Scientist: The target is dihydrofolate reductase, with this sequence: MAVSLIAALDENFAIGRKGQLPWHLPDDLRWFKELTLGKYVLMGYNTALAIGKALPGRTNLVLSRRHEAPFPGQVTVRSIEEARARADGTGLMVVGGGQVYAEALPVAQRLYLTWVNAAVDGADTFFPGVHFSDWTEVSRTHHKADADHAYDFDMVEYIRTA

The starting binder is a nanobody: EVQLVESGGGLVQPGGSLTLSCAASGSLSPFSYMAWYRQAPGKKRELVAGIAGGGSAEYADSVKGRFTISRDNAKNSVYLQMNSLRAEDTAVYYCAVALGLWEPYYHWGQGTLVTVSS

A model of the two together, with the target as the first chain:
Amino acid sequence: MAVSLIAALDENFAIGRKGQLPWHLPDDLRWFKELTLGKYVLMGYNTALAIGKALPGRTNLVLSRRHEAPFPGQVTVRSIEEARARADGTGLMVVGGGQVYAEALPVAQRLYLTWVNAAVDGADTFFPGVHFSDWTEVSRTHHKADADHAYDFDMVEYIRTA
Amino acid sequence: EVQLVESGGGLVQPGGSLTLSCAASGSLSPFSYMAWYRQAPGKKRELVAGIAGGGSAEYADSVKGRFTISRDNAKNSVYLQMNSLRAEDTAVYYCAVALGLWEPYYHWGQGTLVTVSS
């Protein structure tokens, strides 16, 4: 049962500010879609609210003690273990937020991290600290800022070494 | 479908200022992302500035320090304050909205022309 984390973060591990992404990077969002389509995605309740709908073409799991998920097509689970069981050989993609990343990181086998060349002022949500000596970088794609992107970013895949 | 109406374009001298406005039809999610793009003749459309519902703003390097984007969620509106205008800022300016978090696709307005000329 492979657990993967997918996130975009700045040089200080910032992933959010006031419940929002601090940037809009359409080509990173397309990479996100490619990596998650057809899979189980796991998110926290506040992330589910921020998305505003179930992500199409994916099974949307919301980690919450609440009875109902925020939107139709989303399903609550009470633990990462329950989410893994539902994904049963398909693979589980953890898509945020910071607390859910922190809970999932110890059992993750793969990271898809987009390193945004930014330093966000006033960030209040962060990706958990990663001991990168436990991880092997297996690919990296550099994306320059362009007509649609305010920042350079690197899309990087890691696998757990041990 | 969301409709976007830009206003505030016009002719302005170098060094001058202009404020663009864009109002969206209907109610937008607080998690939508609103942006201004521009397209000069013979060039690709490019991002000028963007703003999330929480107020986090982005700017192209070419306008940083001169332009300010702001947003009024109650009015479903986004504004672009353009100061210290230069000839290279001459373009059609387009309002755009991505309707939700992680939505890569924009809905576009019709554009408003800004001409910076002596």
């Amino acid at each position: 049962m492979a657990v993967s984390l997918i996130a975009a973060l700045d040089e200080n591990f910032a992933i959010g500010r006031k419940g929002q992404l601090p940037w809009h990077l359409p080509d990173d969002l397309r990479w996100f879609k490619e990596l998650t389509l057809g899979k189980y995605v796991l998110m926290g309740y506040n992330t589910a609210l921020a998305i505003g709908k179930a992500l199409p073409g994916r099974t949307n799991l919301v980690l919450s003690r609440r009875h109902e998920a925020p939107f139709p097509g989303q399903v609550t689970v009470r633990s990462i273990e329950e989410a893994r069981a539902r994904a049963d050989g398909t693979g589980l993609m953890v898509v945020g937020g910071g607390q859910v990343y922190a809970e999932a990181l110890p059992v993750a086998q793969r990271l898809y991290l987009t390193w945004v060349n930014a330093a966000v002022d006033g960030a209040d949500t962060f990706f958990p600290g990663v001991h990168f000596s436990d991880w092997t970088e297996v690919s990296r794609t550099h994306h320059k800022a362009d007509a649609d992107h305010a920042y350079d970013f690197d899309m990087v895949e890691y696998i757990r070494t041990a | 479908e969301v409709q976007l109406v830009e206003s505030g374009g016009g002719l302005v001298q170098p060094g001058g200022s202009l404020t663009l406005s864009c109002a969206a039809s209907g109610s937008l999610s607080p998690f939508s992302y609103m942006a201004w793009y521009r397209q000069a003749p013979g060039k690709k459309r490019e991002l000028v500035a963007g703003i999330a519902g929480g107020g986090s703003a982005e700017y192209a390097d070419s306008v940083k320090g001169r332009f300010t984007i702001s947003r009024d969620n109650a009015k479903n509106s986004v504004y672009l304050q353009m100061n210290s205008l230069r000839a290279e800022d001459t373009a059609v300016y387009y309002c755009a909205v991505a309707l939700g978090l992680w939505e890569p696709y924009y809905h576009w307005g019709q554009g408003t022309l800004v001409t910076v000329s002596s």

How does it sit on the target?

Colleague: The predictions give it no reliable placement. All the structures and binding outcomes here are computational estimates, and none has been measured. Numbering runs sequentially along each chain, without an antibody scheme. Each mutant is built on and compared with the best design so far, the reference.

Scientist: Does Y33L in the binder increase binding, decrease it or leave it unchanged?

Colleague: It decreases predicted binding. This CDR1 substitution trades an aromatic ring and its hydroxyl for a smaller, branched side chain. Neither version has a dependable pose, so contacts cannot explain the drop.

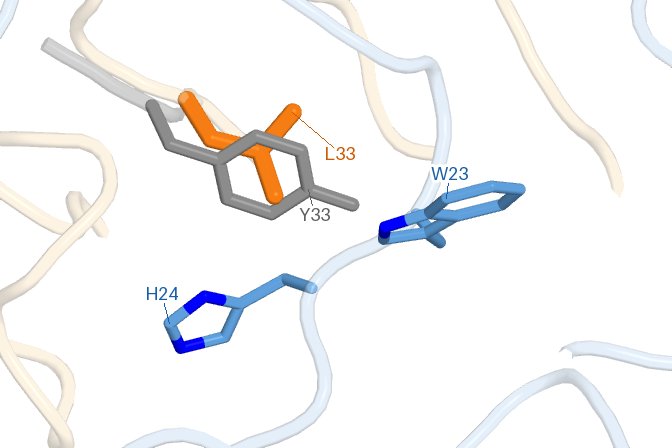
Y33L is shown with the old side chain in gray, the new one in orange, and target W23 and H24 in blue. In every panel, a dashed line is a polar contact in that particular model; only those that persist from model to model count as bonds in the text.

Scientist: Is G53N worth making?

Colleague: Probably not; binding is predicted to fall. Asparagine adds a polar side chain to CDR2 and restricts a backbone that glycine leaves flexible, but the binder's placement is still uncertain.

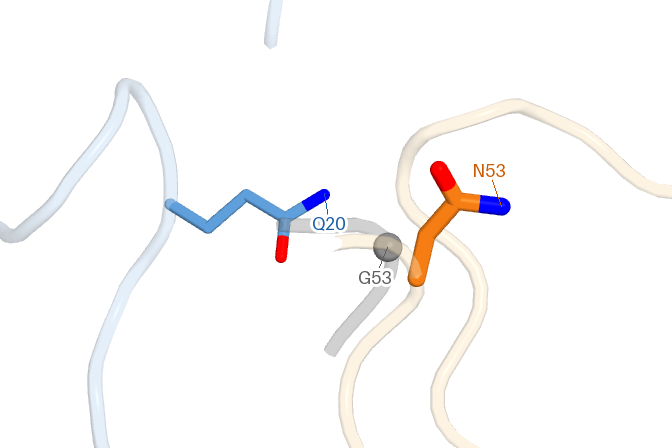
G53N is shown with target Q20.

Scientist: Would S56T with L101K make a stronger or a weaker candidate?

Colleague: Weaker, by prediction. CDR2 gains a methyl group, and CDR3 swaps a hydrophobic side chain for a positive charge. With no trustworthy pose, I cannot say which matters.

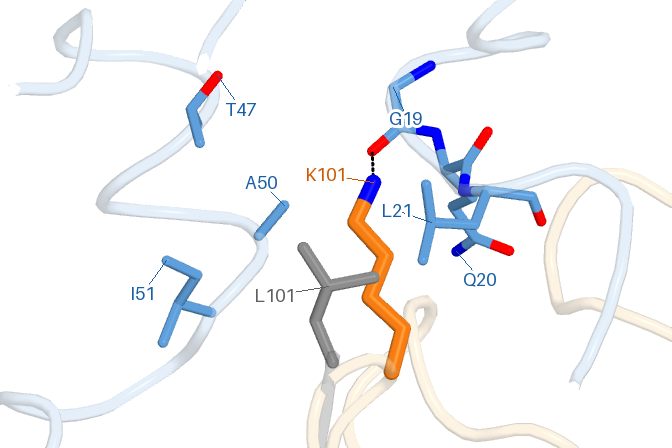
L101K is shown with target residues including L21, A50 and I51.

Scientist: How would you classify the effect of G53M?

Colleague: As a decrease in predicted binding, again without a settled pose. Both a polar and a hydrophobic replacement fare worse than glycine, suggesting that small size or flexibility matters here.

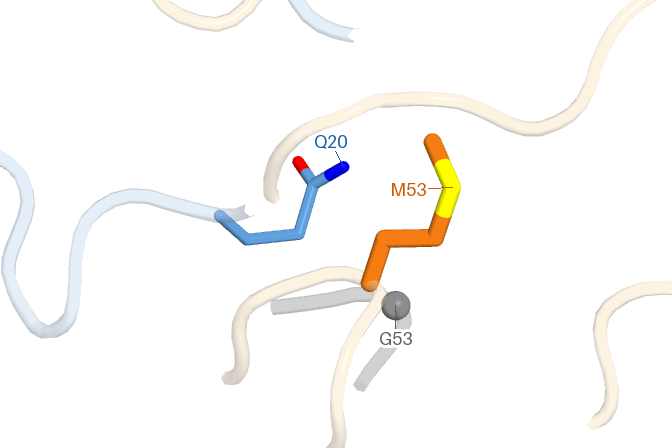
G53M is shown with target Q20.

Scientist: I'm thinking about E58V with W102V. Worth it?

Colleague: Probably not, as binding is expected to weaken. The pair removes a negative charge from CDR2 and a large aromatic ring from CDR3. There are no reliable contacts to interpret, and the starting design remains the reference.

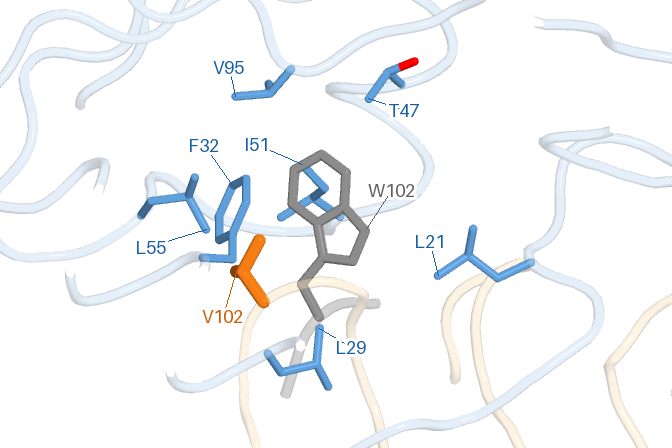
W102V is shown with target residues including L21, F32 and I51.

Scientist: Is a mutant with E58D and Y105E stronger or weaker?

Colleague: Far stronger in the predictions, and it becomes the reference. The binder now has a credible pose. Its D58 in CDR2 rests against target A150 and Y151 and hydrogen-bonds to Y151, while its E105 in CDR3 forms a salt bridge with target R30. The shorter acid may suit the spacing at 58, and a negative charge at 105 complements arginine, but neither substitution can take the credit alone.

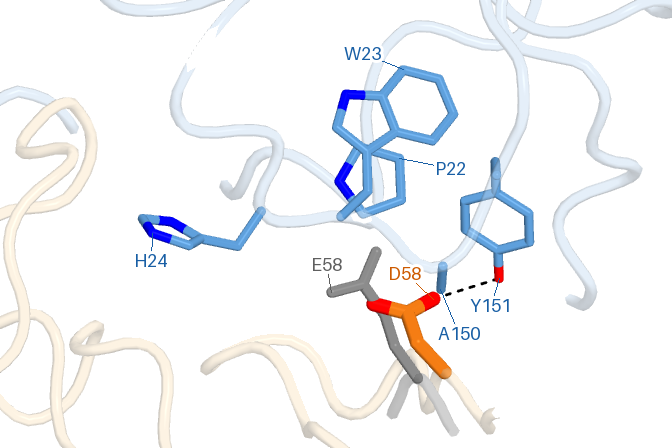
E58D is shown with target residues including A150 and Y151.

Scientist: What do S56F and Y106H together do to binding?

Colleague: They decrease it sharply in the model. Binder F56 still lies against target P22 but lacks serine's hydrogen bond to that backbone. In CDR3, Y106 packs against target H24, whereas the smaller histidine only grazes H24 and P26. Binder Y33, Y37 and L47 also lose their respective interactions with target W23, D148 and A150, suggesting a wider disturbance.

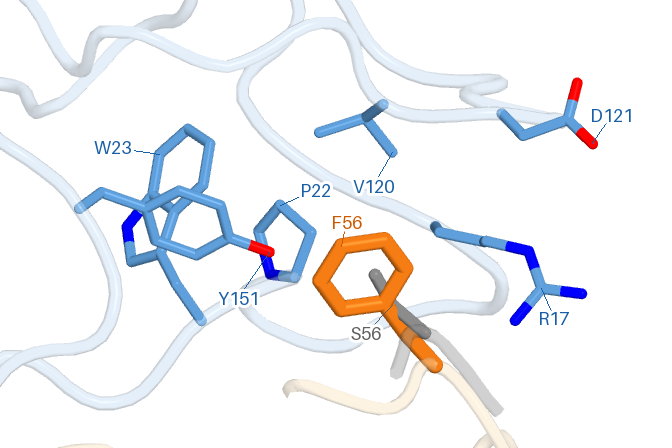
S56F is shown with target residues including R17, P22 and W23.

Scientist: Are S56T and L101F worth making together?

Colleague: Probably not; a large loss of binding is predicted. Binder T56 keeps the contact with target P22 but drops the hydrogen bond. At binder position 101, leucine touches target A50 and I51, while phenylalanine reaches L21, L29, F32 and I51. Binder W102 meanwhile loses target F32 and picks up K53. The two rings may compete for one hydrophobic patch, though the pairing leaves the cause open.

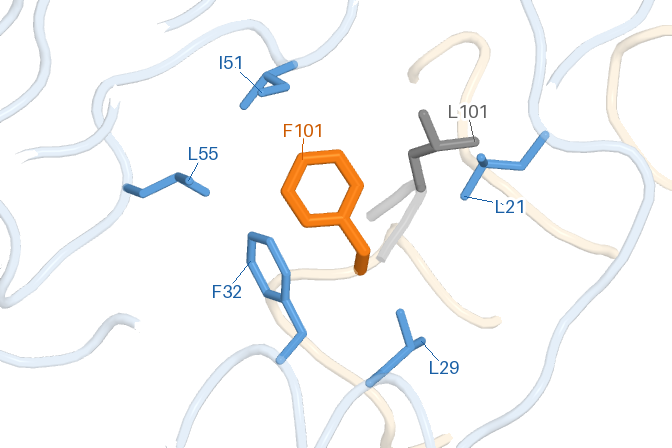
L101F is shown with target residues including L29 and F32, with the old binder laid onto the new pose.

Scientist: Would A98L be a stronger or a weaker candidate?

Colleague: Much weaker, the predictions suggest. Binder A98 in CDR3 sits against target H24, and with leucine the binder can no longer be placed reliably. There may be room for little more than a methyl group.

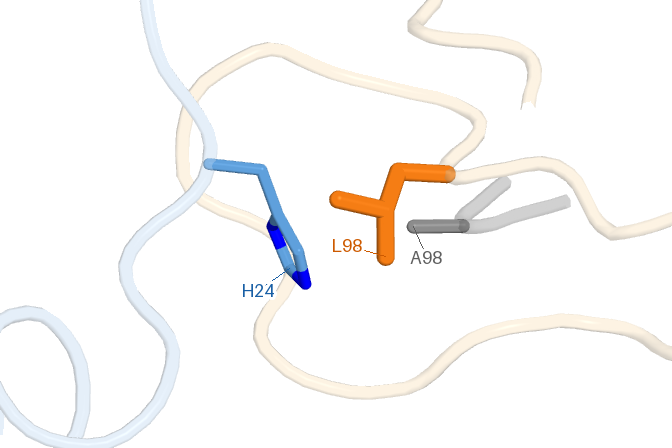
A98L is shown with target H24.

Scientist: Which way does G54Q move binding?

Colleague: Steeply down, by prediction. The backbone of binder G54 in CDR2 hydrogen-bonds to target R17. With glutamine it bonds to target Q20 instead, and the residue packs against K18 and Q20. Binder Y33 and S56 lose their packing with target W23 and P22, and binder P104 loses its backbone hydrogen bond to target H24. The new local contacts seem to come at the expense of the overall fit.

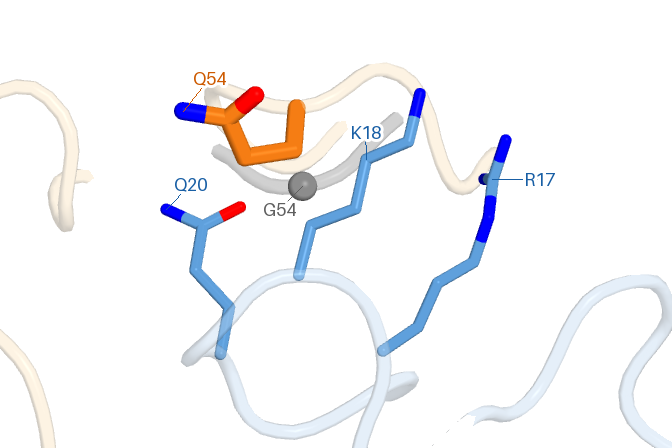
G54Q is shown with target R17, K18 and Q20.

Scientist: What about Y33T with Y106N? Worth it?

Colleague: Probably not; predicted binding falls a long way. Binder Y33 lies against target W23 and H24, and binder Y106 also meets H24. With two small polar replacements, no dependable pose remains. These target rings plausibly need broad surfaces to rest against.

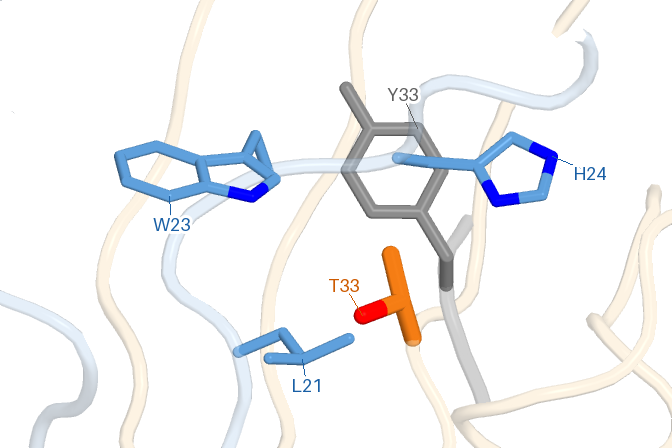
Y33T is shown with target L21, W23 and H24.

Scientist: Does W102Y with Y106D come out stronger or weaker?

Colleague: Far weaker in the model. Binder W102 fits against target L29, F32 and I51, a hydrophobic group that the smaller, more polar tyrosine may fill less well. Aspartate at 106 removes the ring that meets target H24. The mutant's placement is uncertain, and either substitution could be responsible.

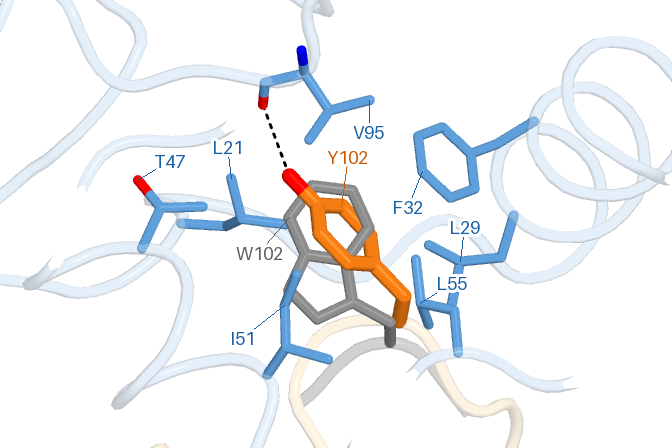
W102Y is shown with target residues including L29, F32 and I51.

Scientist: How would you classify Y33Q with A98Y?

Colleague: As a large predicted decrease, with no clear pose. Glutamine removes the binder ring lying against target W23 and H24, while tyrosine adds bulk where alanine meets H24. A ring at 98 apparently does not make up for losing one at 33.

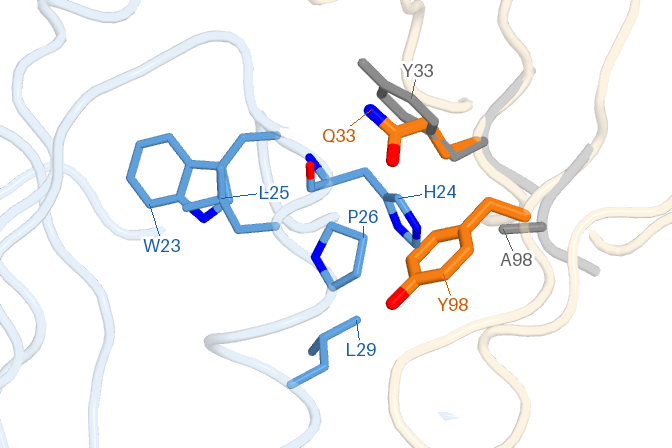
Y33Q and A98Y are shown with target residues including W23 and H24, with the mutant laid onto the earlier design's pose.

Scientist: Is L101I worth a try?

Colleague: Probably, yes. A gain in binding is predicted, and it carries forward into the reference. Both side chains touch target A50 and I51. Isoleucine branches nearer the backbone and may fit more snugly, but the contacts do not explain the gain. It comes despite binder F31 losing target Q20 and binder S56 losing its hydrogen bond to target P22, so that bond appears dispensable.

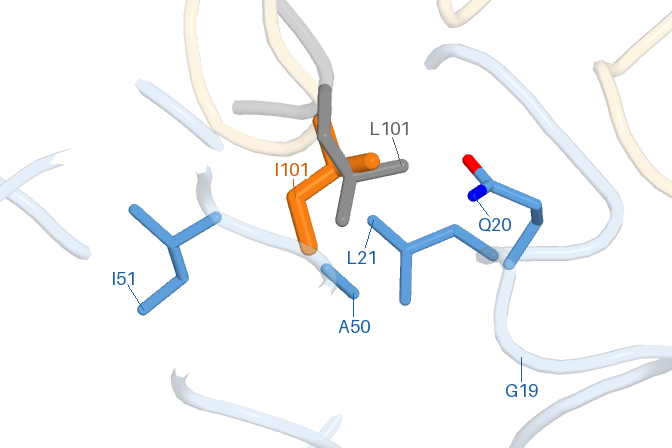
L101I is shown with target residues including A50 and I51.

Scientist: Would L28I with E105D be stronger or weaker?

Colleague: Stronger, according to the predictions, and both join the reference. Binder position 28 in CDR1 makes no consistent target contact with either side chain. Binder D105 keeps the salt bridge to target R30 with a shorter reach. Binder F31 regains target Q20 and binder W102 adds target L21, while binder I101 loses target A50. The shorter acid may reseat CDR3, though an indirect effect of I28 is also possible.

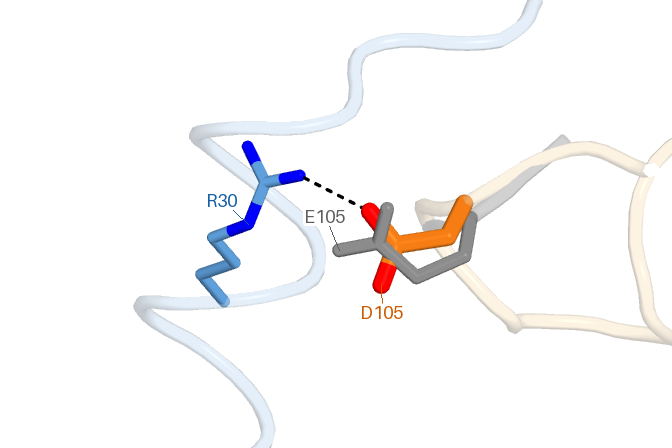
E105D is shown with target R30.

Scientist: Does I101K raise binding, lower it or leave it alone?

Colleague: It greatly lowers predicted binding. Isoleucine rests on target I51, whereas lysine contacts target L21 and A50. Binder P30 and F31 gain contacts, but binder A52 loses target P22, binder W102 loses target L21, and binder E103 loses its salt bridge to target K53. A charge probably sits poorly on this hydrophobic surface, consistent with the earlier mutant containing L101K.

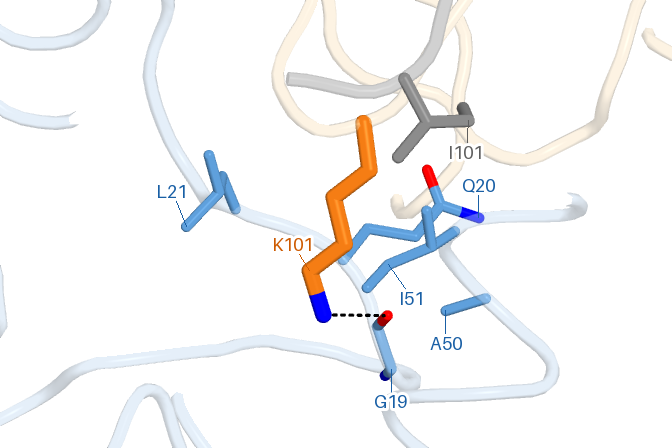
I101K is shown with target residues including L21, A50 and I51.

Scientist: I'm considering G53Y. Is it worthwhile?

Colleague: Probably not; binding is predicted to drop sharply. Binder G53 only brushes target Q20, while tyrosine packs against it and makes a backbone hydrogen bond to it. Binder F31 and G54 gain contacts too, but binder Y33, A52 and D58 lose their packing with target W23, P22 and A150, respectively. Taken with asparagine and methionine, this suggests that a sizeable side chain here disturbs how CDR2 sits.

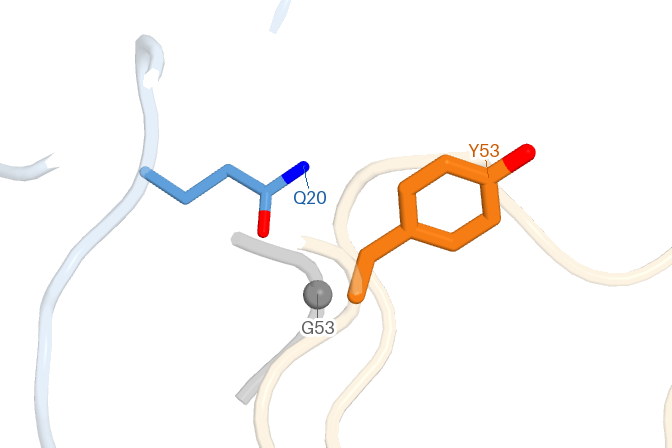
G53Y is shown with target Q20.

Scientist: Which design is best overall?

Colleague: The one carrying L28I, E58D, L101I and Y105D relative to the start. Its predicted binding is far better, and its interface is modelled with confidence. Its sequence is: EVQLVESGGGLVQPGGSLTLSCAASGSISPFSYMAWYRQAPGKKRELVAGIAGGGSADYADSVKGRFTISRDNAKNSVYLQMNSLRAEDTAVYYCAVALGIWEPDYHWGQGTLVTVSS

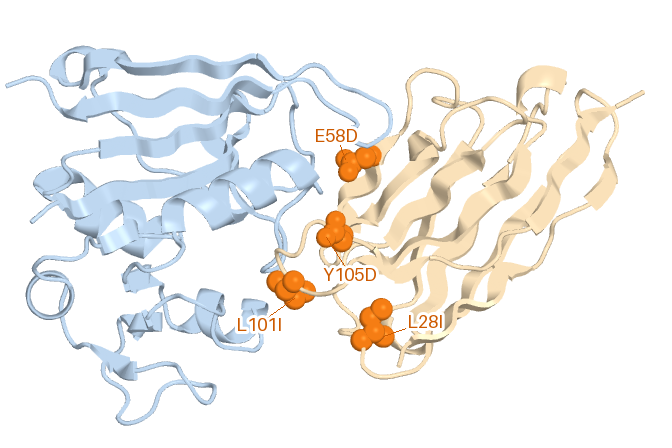
The whole final complex is shown with the target in pale blue, the binder in pale orange, and side chains that differ from the start as orange spheres.

Scientist: So what does this target want from a binder?

Colleague: The predictions favor a CDR3 that combines hydrophobic side chains with acids. Tryptophan at 102 meets target L21, F32, T47, I51, L55 and V95, with isoleucine at 101 against target I51. Binder E103 and D105 pair with target K53 and R30. Between those acids, P104 rests on target P26, L29 and R30, and its backbone hydrogen-bonds to target H24.

They also favor keeping binder Y33 and Y106 against the target's W23 and H24 patch, and a short acid at 58 to hydrogen-bond with target Y151. The framework takes part too, with binder Y37 and L47 hydrogen-bonding to target D148 and A147.

They argue against bulk at binder positions 53, 54 and 98, and against lysine at 101. Larger residues at 56, phenylalanine at 101 and replacements at 102 or 106 also look unfavorable, though that evidence comes only from paired substitutions. Extra contacts around target Q20 bring no predicted benefit when the packing on target P22 and W23 is lost in exchange.